Student: The target is ribonuclease HI from Lactobacillaceae: MYKLYTDAAALYHQNKTAAGILIIHNHKQLQIKKHLKSLDNHSAEFEACLDGFKILKHLVNRNHDYNSFILYYTDSKIVYQSLLKQYAKHYQKFVDQILIQQNQFNDVFNNWIPDTKNEGAHQLAQQALHSFK

The starting minibinder is: MEIRIDGEDISDDLIFAALLLLDLDSEKAEVDLEDEDGNELYGRLDLEDGELFVRDLDSGFAALFRRDDDGGWYFDVDADDVVDLYFDVYDDD

The two are predicted to dock like this:
Amino acid sequence: MYKLYTDAAALYHQNKTAAGILIIHNHKQLQIKKHLKSLDNHSAEFEACLDGFKILKHLVNRNHDYNSFILYYTDSKIVYQSLLKQYAKHYQKFVDQILIQQNQFNDVFNNWIPDTKNEGAHQLAQQALHSFK
Amino acid sequence: MEIRIDGEDISDDLIFAALLLLDLDSEKAEVDLEDEDGNELYGRLDLEDGELFVRDLDSGFAALFRRDDDGGWYFDVDADDVVDLYFDVYDDD
């Protein structure tokens, strides 16, 4: 079983976005902090989710765990609802790409959580936003 | 993207961290992960400076890769100041 957490952060006046990505498997953590190409908060949340599943695929492939359950967690209601409906009026390109990535796993369960329960991914996103130059 | 390792043995876990960073398509990224033996591994990518750094925090082994003109990455064994910075700080433990 793999747990994937994603969050995004933005500096409004700098057109700067970043992602925090946290994967937990067998009591071990993989932590990613990176800049994003998206310029707004919603696009950044979708991009963080997409990157999270791409990273998870690399880890699952390395571990040969192709039949594991994936628990995905986001505090973004728009990401969660868009994946539930498989539709987003303004973000359909992201939704389509995320669904392609999710279909490469045996079982994926999307979960919405409040931001207070996503502190790990939130701190990684804030660190990426502020500590890279 | 590809990594060129001319005559140097770098662990599969550090190569995984390096390849993961290269696949992120990001100007700057960091990864922290734990290998199967419980060793803490660190990696950093900086495309602006053309640097990809990986390190085993427990053994102190570190490798710096630089971007070449063909868009590949090569291990920089002759970057004395970078090697001294990374190895000296961690080899004293």

Tutor: Every structure and binding effect we discuss is a computational prediction, not a measurement.

Student: The first round makes the binder swaps D12S, D23E and V31Q. D12 grazes target R62, D23 hydrogen-bonds to target H58, and V31 rests against target L30 and I32. What happens?

Tutor: The predicted effect is strongly negative, and no reliable binding pose emerges. Putting polar glutamine against a hydrophobic patch is a plausible cause, though the swaps come together. The starting design remains the parent, the best so far, on which each round builds.

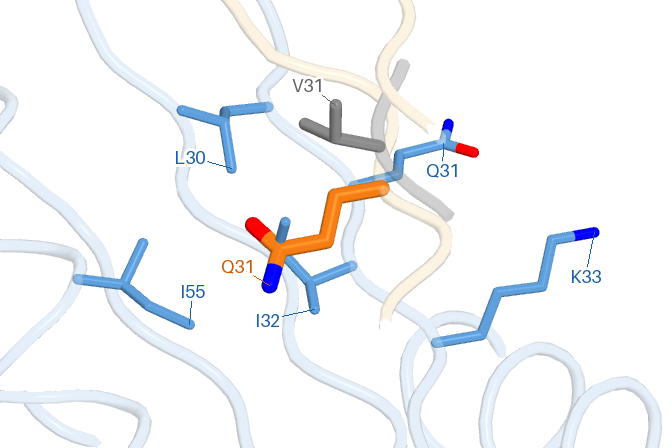
V31Q laid onto the parent's pose near target L30 and I32, with the old side chain gray, the new one orange and target residues blue. Dashes in these pictures mark polar contacts in a single prediction; the text counts only contacts that most of the models share.

Student: What about L20I, S26N and V31N? L20, in the binder's first helix, meets target L30, I55 and H58. Loop residue S26 touches target K34 and hydrogen-bonds to the target's H35 backbone, while V31 covers that hydrophobic patch.

Tutor: This variant is predicted to bind far worse and cannot be placed confidently. Position 31 again receives an amide, which may suit its nonpolar surroundings poorly.

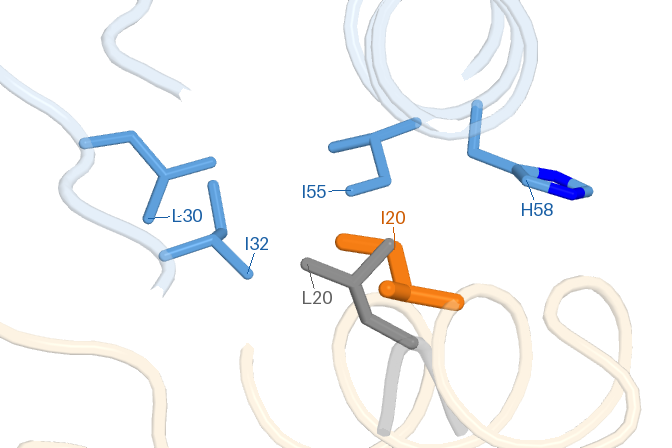
L20I beside target L30, I32, I55 and H58.

Student: And E30I with E36W? E30, in the binder's first strand, pairs backbones with target K33, forms a salt bridge to it and touches target F132. The E36 backbone hydrogen-bonds to target K28.

Tutor: The pair is predicted to be deleterious, leaving the pose uncertain. Isoleucine suits a strand but cannot form a salt bridge, which may be the cost.

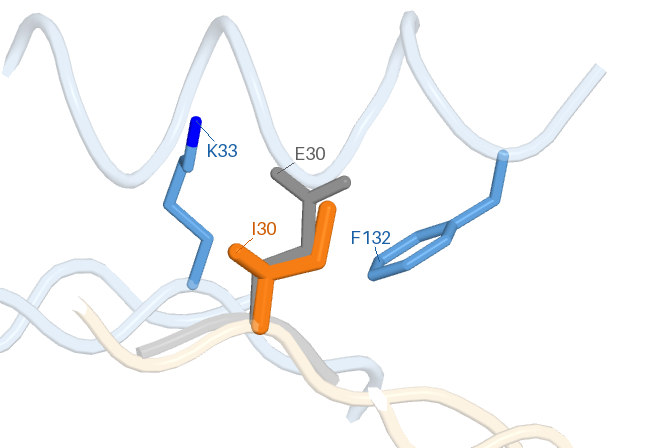
E30I next to target K33 and F132.

Student: Next come D25N, E36W and D46L. D25 forms a salt bridge with target K37, E36 has its backbone bond to target K28, and D46 brushes target K133.

Tutor: They are predicted to destabilize the complex. There are no dependable new contacts to inspect, but the lost charge at position 25 and the bulky tryptophan are both suspects.

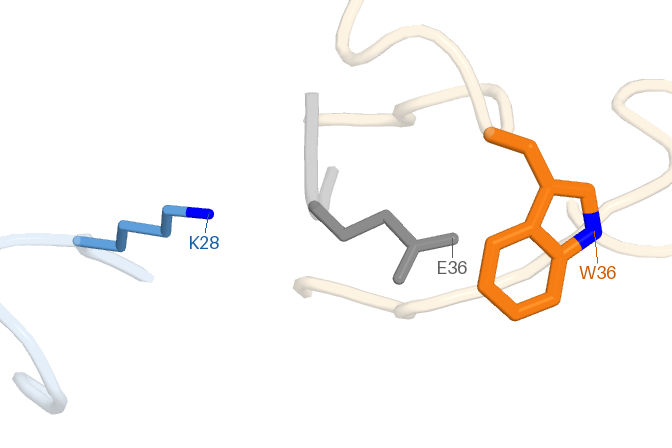
E36W laid onto the parent's pose beside target K28.

Student: How do L24V and E30Y fare? L24 nestles among target I32, K34 and I55, and E30 pairs with target K33.

Tutor: Predicted binding is much worse, with no settled pose. Valine is shorter than leucine and less comfortable in a helix, so it may leave a gap, while tyrosine gives up the negative charge.

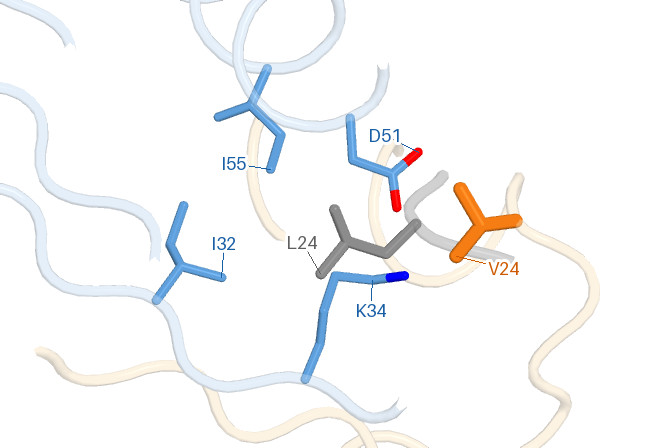
L24V among target I32, K34, D51 and I55.

Student: What of S26A and D92M? S26 touches target K34 and bonds to the target's H35 backbone, while D92 has no lasting target contact.

Tutor: The predicted effect is positive, and this becomes the parent. A26 still touches target K34 but lacks the hydrogen bond, binder L20 loses contact with target L30, and M92 makes no steady contact. These changes don't explain the gain, and neither swap can be credited alone.

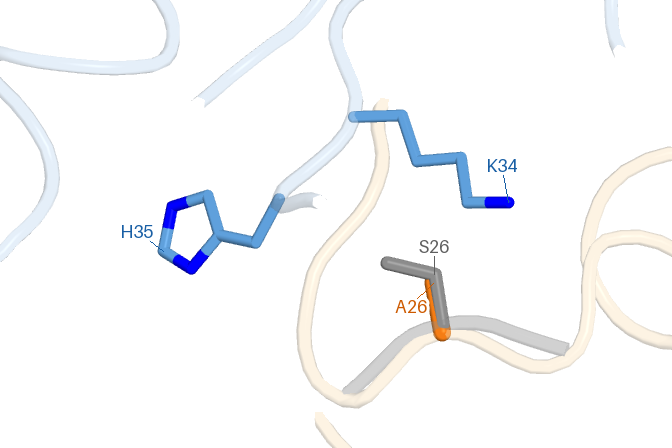
S26A beside target K34 and H35.

Student: Now take D12Y, D25E and E36D. D12 grazes target R62, D25 pairs with target K37, and E36 bonds to target K28.

Tutor: The result is predicted to bind worse. Y12 leans on target R62, but E25 hardly reaches target K37 and D36 loses steady contact. Binder E34 gains backbone pairing with target Q29, yet binder L24 and D35 let go of target I32 and K28, respectively. The losses seem to outweigh the gains.

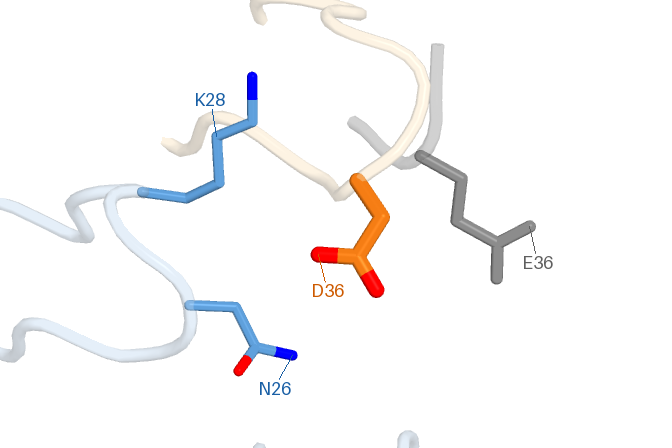
E36D near target N26 and K28.

Student: What about L20Q, L24M and E30D? L20 lies against target I55 and H58, L24 against target I32, K34 and I55, and E30 pairs with target K33.

Tutor: Together they are predicted to be strongly deleterious, and the binder's placement is uncertain. Glutamine may disrupt the helix's hydrophobic face, and aspartate keeps the charge but may lack the reach.

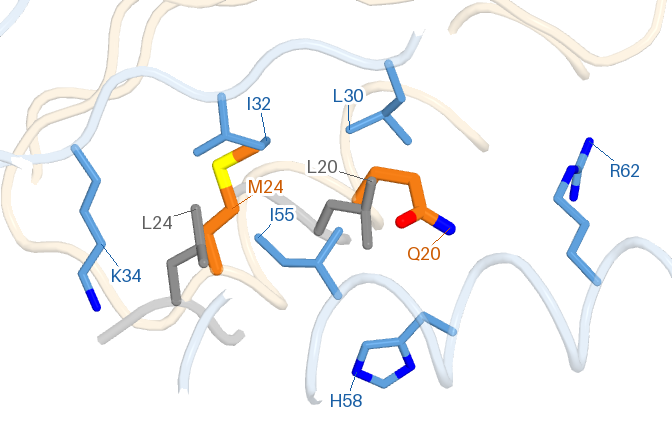
L24M and L20Q laid onto the parent's pose near target I32, K34, I55 and H58.

Student: And D12Y, D13W and F16L? D12 skims target R62, D13 forms a salt bridge with it, and F16 sits against target H58, L59 and R62.

Tutor: A large negative effect is predicted, without a trustworthy pose. Removing the salt bridge while replacing the broad aromatic ring probably loosens this end of the helix.

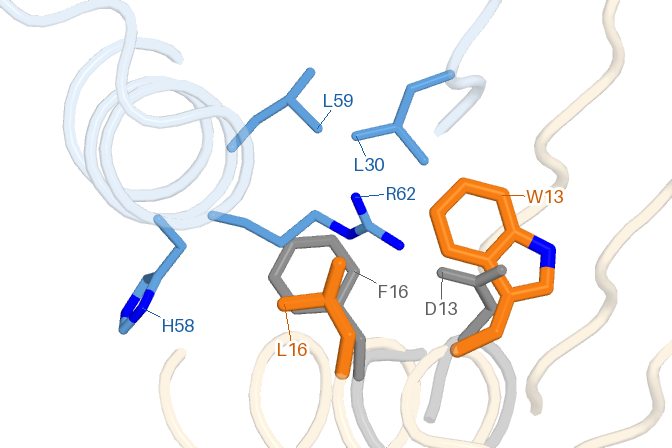
F16L and D13W facing target H58, L59 and R62.

Student: The next round combines L20Q, E30M and D32L. L20 touches target I55 and H58, while E30 and D32 pair backbones with target K33 and Q31.

Tutor: It is predicted to destabilize the complex greatly, and no clear pose remains. Backbone pairing needs no particular side chain, so the polar residue at position 20 and the loss of E30's salt bridge seem likelier causes.

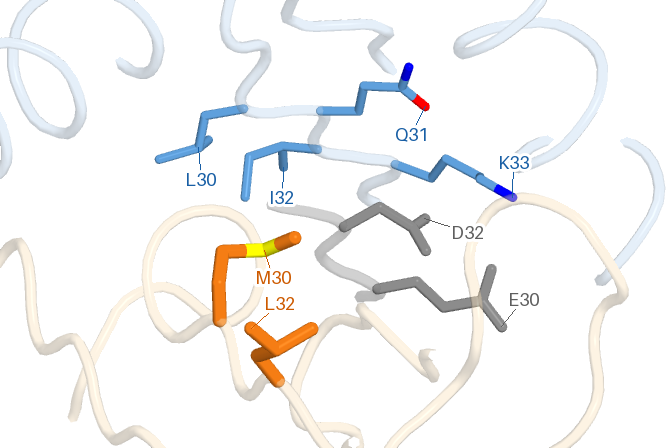
E30M and D32L laid onto the parent's pose along target L30, Q31, I32 and K33.

Student: How about D23K, E30L and V31I? D23 bonds to target H58, E30 pairs with target K33, and V31 covers target L30 and I32.

Tutor: This design is predicted to bind much worse, with its position unresolved. It loses two acids and adds a lysine opposite a lysine-rich surface, so charge may be the problem.

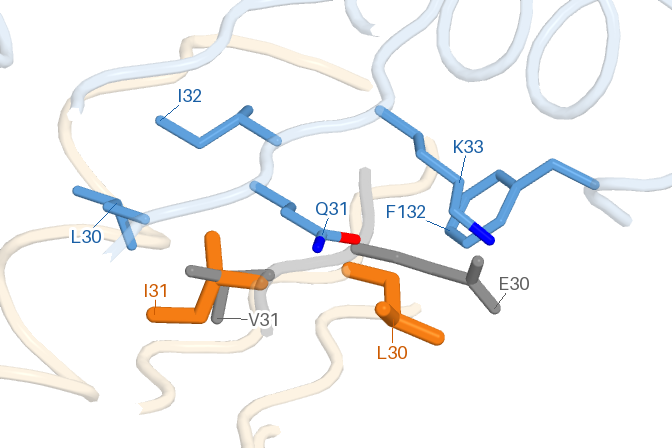
E30L and V31I near target L30, I32, K33 and F132.

Student: What do F16A, L24F and E30R do? F16 meets target H58, L59 and R62, L24 meets target I32, K34 and I55, and E30 attracts target K33.

Tutor: Their predicted effect is strongly negative, and no pose is convincing. Each could contribute: alanine removes packing surface, phenylalanine may crowd the leucine's space, and arginine puts like charges together.

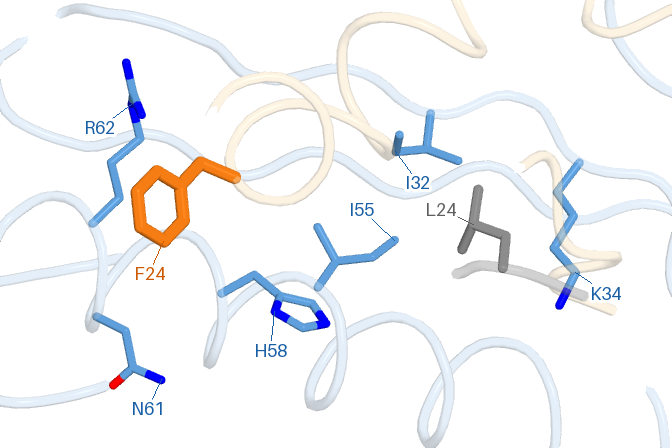
L24F laid onto the parent's pose, with target I32, K34, I55 and H58.

Student: Then there are A29Y, L33Y and E34K, along the binder's first strand. The old residues touch target K34, L30 and K28, respectively.

Tutor: The set is predicted to be highly deleterious, with no reliable placement. Tyrosine may not fit where alanine sits, and the new lysine may repel target K28.

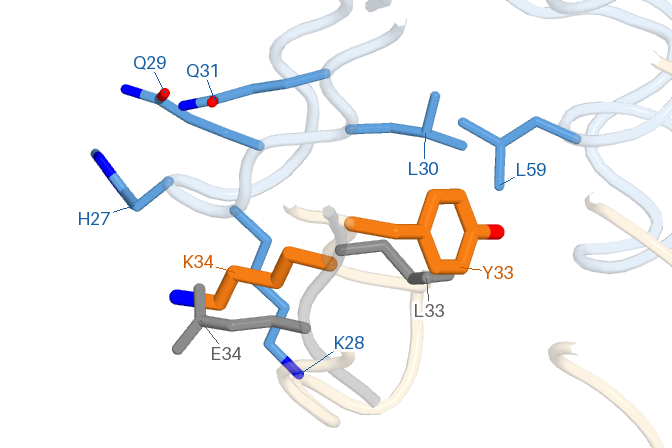
L33Y and E34K laid onto the parent's pose near target K28, Q29, L30 and L59.

Student: What about D23E, V31I and D32N? D23 bonds to target H58, V31 touches target L30 and I32, and D32 pairs backbones with target Q31.

Tutor: This variant is predicted to bind far better and becomes the parent. E23 loses the hydrogen bond but lies against target I55 as well as H58, while I31 and N32 keep their predecessors' contacts. The larger side chains at 23 and 31 may fill the interface more snugly. Both also appear in earlier losing rounds, so the accompanying swaps evidently matter.

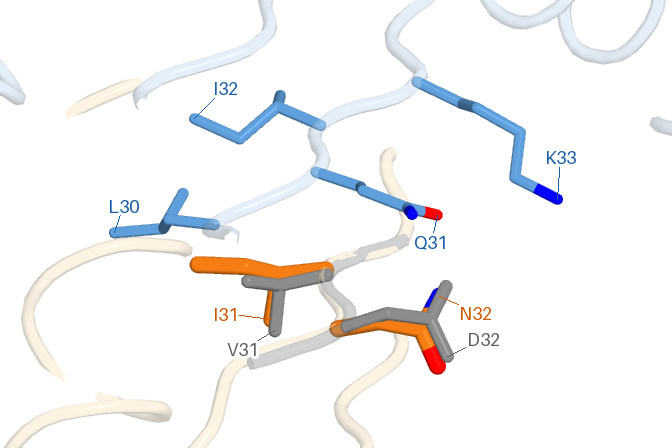
V31I and D32N along target L30, Q31, I32 and K33.

Student: Next are F16Y, E23A and A26L. F16 contacts target H58, L59 and R62, E23 contacts target I55 and H58, and A26 touches target K34.

Tutor: They are predicted to destabilize the complex severely, leaving the pose in doubt. Alanine probably forfeits E23's packing, and there may be little room for the added hydroxyl or the leucine.

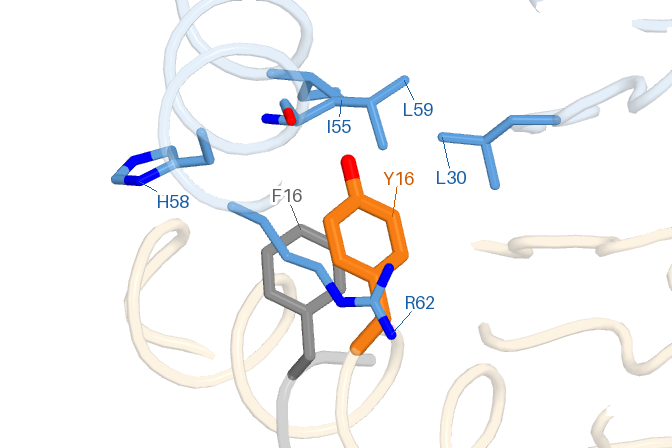
F16Y among target I55, H58, L59 and R62.

Student: And D13Y, F16E and E23L? D13 pairs with target R62, while F16 and E23 lie along the target helix around H58.

Tutor: Much worse binding is predicted, with no dependable pose. Burying a charge in place of phenylalanine is probably costly, and tyrosine cannot replace the salt bridge.

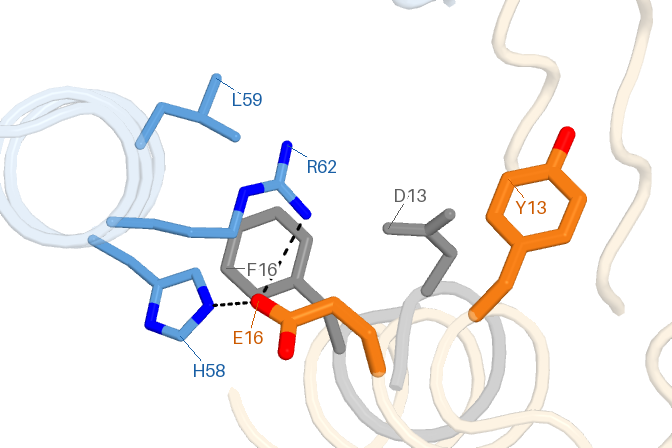
F16E and D13Y beside target H58, L59 and R62.

Student: What follows from E23D, A26P and V54L? E23 touches target I55 and H58, A26 touches target K34, and V54 has no steady target contact.

Tutor: The predicted effect is large and negative, and the binder cannot be placed reliably. Aspartate at 23 is compatible with binding in the earlier parents' models, so proline's backbone restriction or leucine's effect on the fold may also contribute.

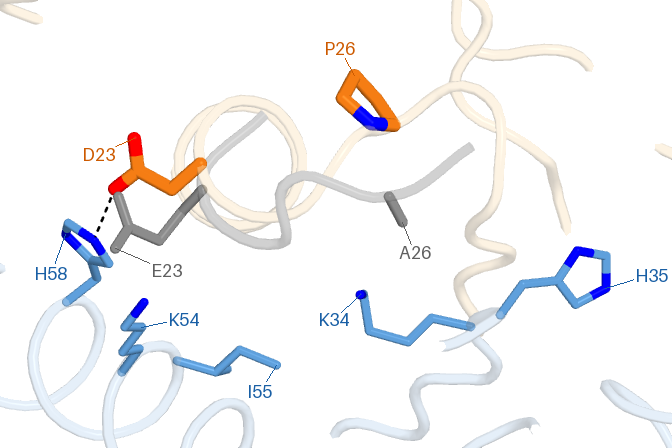
E23D and A26P near target K34, H35, I55 and H58.

Student: How about L33W, L57E and D80E? L33 rests on target L30, while the other two have no persistent target contact.

Tutor: These swaps are predicted to be beneficial and pass into a new parent. W33 reaches target L59 and R62 as well as L30, whereas E57 and E80 make no steady contact. Binder L24 adds contact with target D51, binder E34 pairs backbones with target Q29, and binder E36 bonds to target N26, though the D35 and E36 backbones release target K28. The large ring plausibly helps by bridging the target's strand and helix, but its effect is not isolated.

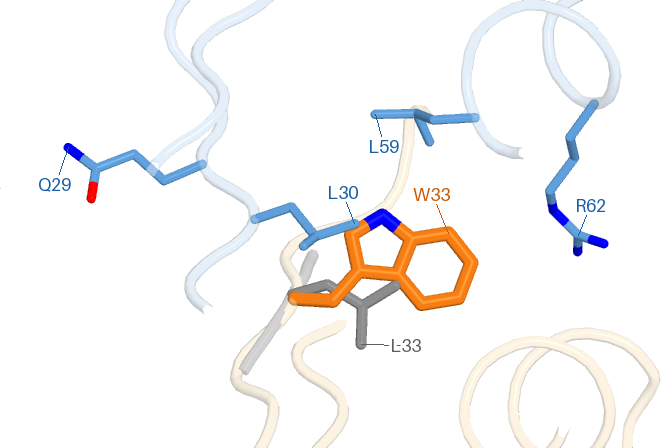
L33W with target Q29, L30, L59 and R62.

Student: What about E30M and E34Q? E30 has its backbone pairing and salt bridge with target K33, and E34 touches target K28 and pairs with target Q29.

Tutor: The pair is predicted to bind far worse. The binder adopts a different pose, in which neither new residue holds steady contact. The two acids may help align the strand against the target's lysines.

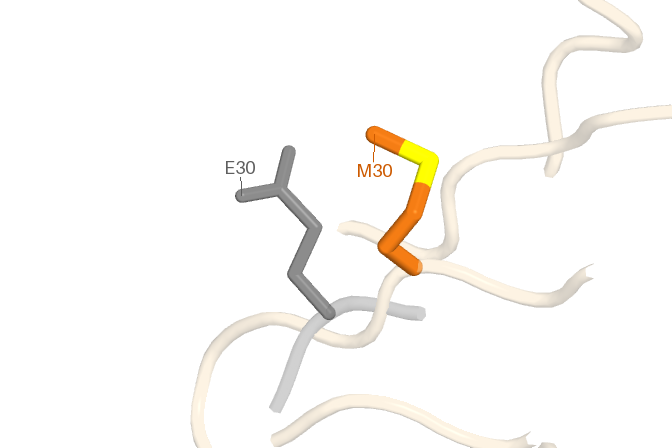
E30M, with the parent laid onto the new pose and no target residue close enough to be drawn.

Student: Which design is best overall?

Tutor: The one carrying D23E, S26A, V31I, D32N, L33W, L57E, D80E and D92M. It is predicted to bind far better than the start, with a confidently modelled interface. Its sequence is: MEIRIDGEDISDDLIFAALLLLELDAEKAEINWEDEDGNELYGRLDLEDGELFVRDEDSGFAALFRRDDDGGWYFDVDAEDVVDLYFDVYDMD

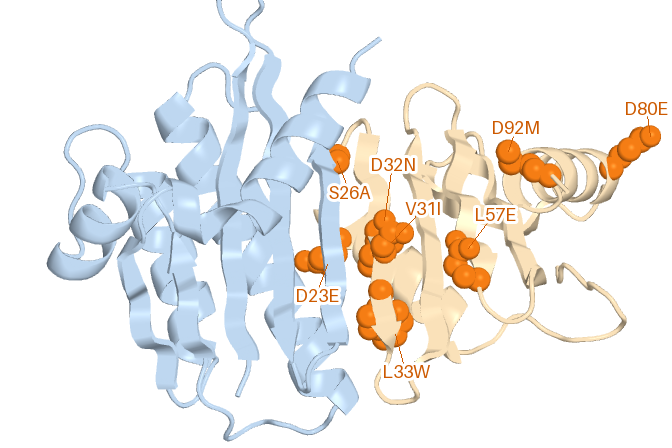
The whole final complex, with the target pale blue, the binder pale orange and side chains that differ from the start as orange spheres.

Student: So what does this target want from a binder?

Tutor: The predictions favor a strand that pairs with the target's backbone from Q29 to H35, beside a helix that covers its hydrophobic patch. Binder F16, L20, L24, I31 and W33 supply the nonpolar surface against target L30, I32, I55, H58 and L59, with aromatic rings at 16 and 33 and aliphatic side chains at the others. The best design also has a long glutamate at 23, a small alanine at 26 and asparagine at 32.

Around that core, the predictions favor acids: binder D13, D25, E30 and E34 face target R62, K37, K33 and K28, respectively. They argue against removing those charges, placing polar residues at 16, 20 or 31, or reshaping L24. Because the swaps come in groups, each single-position preference remains an inference.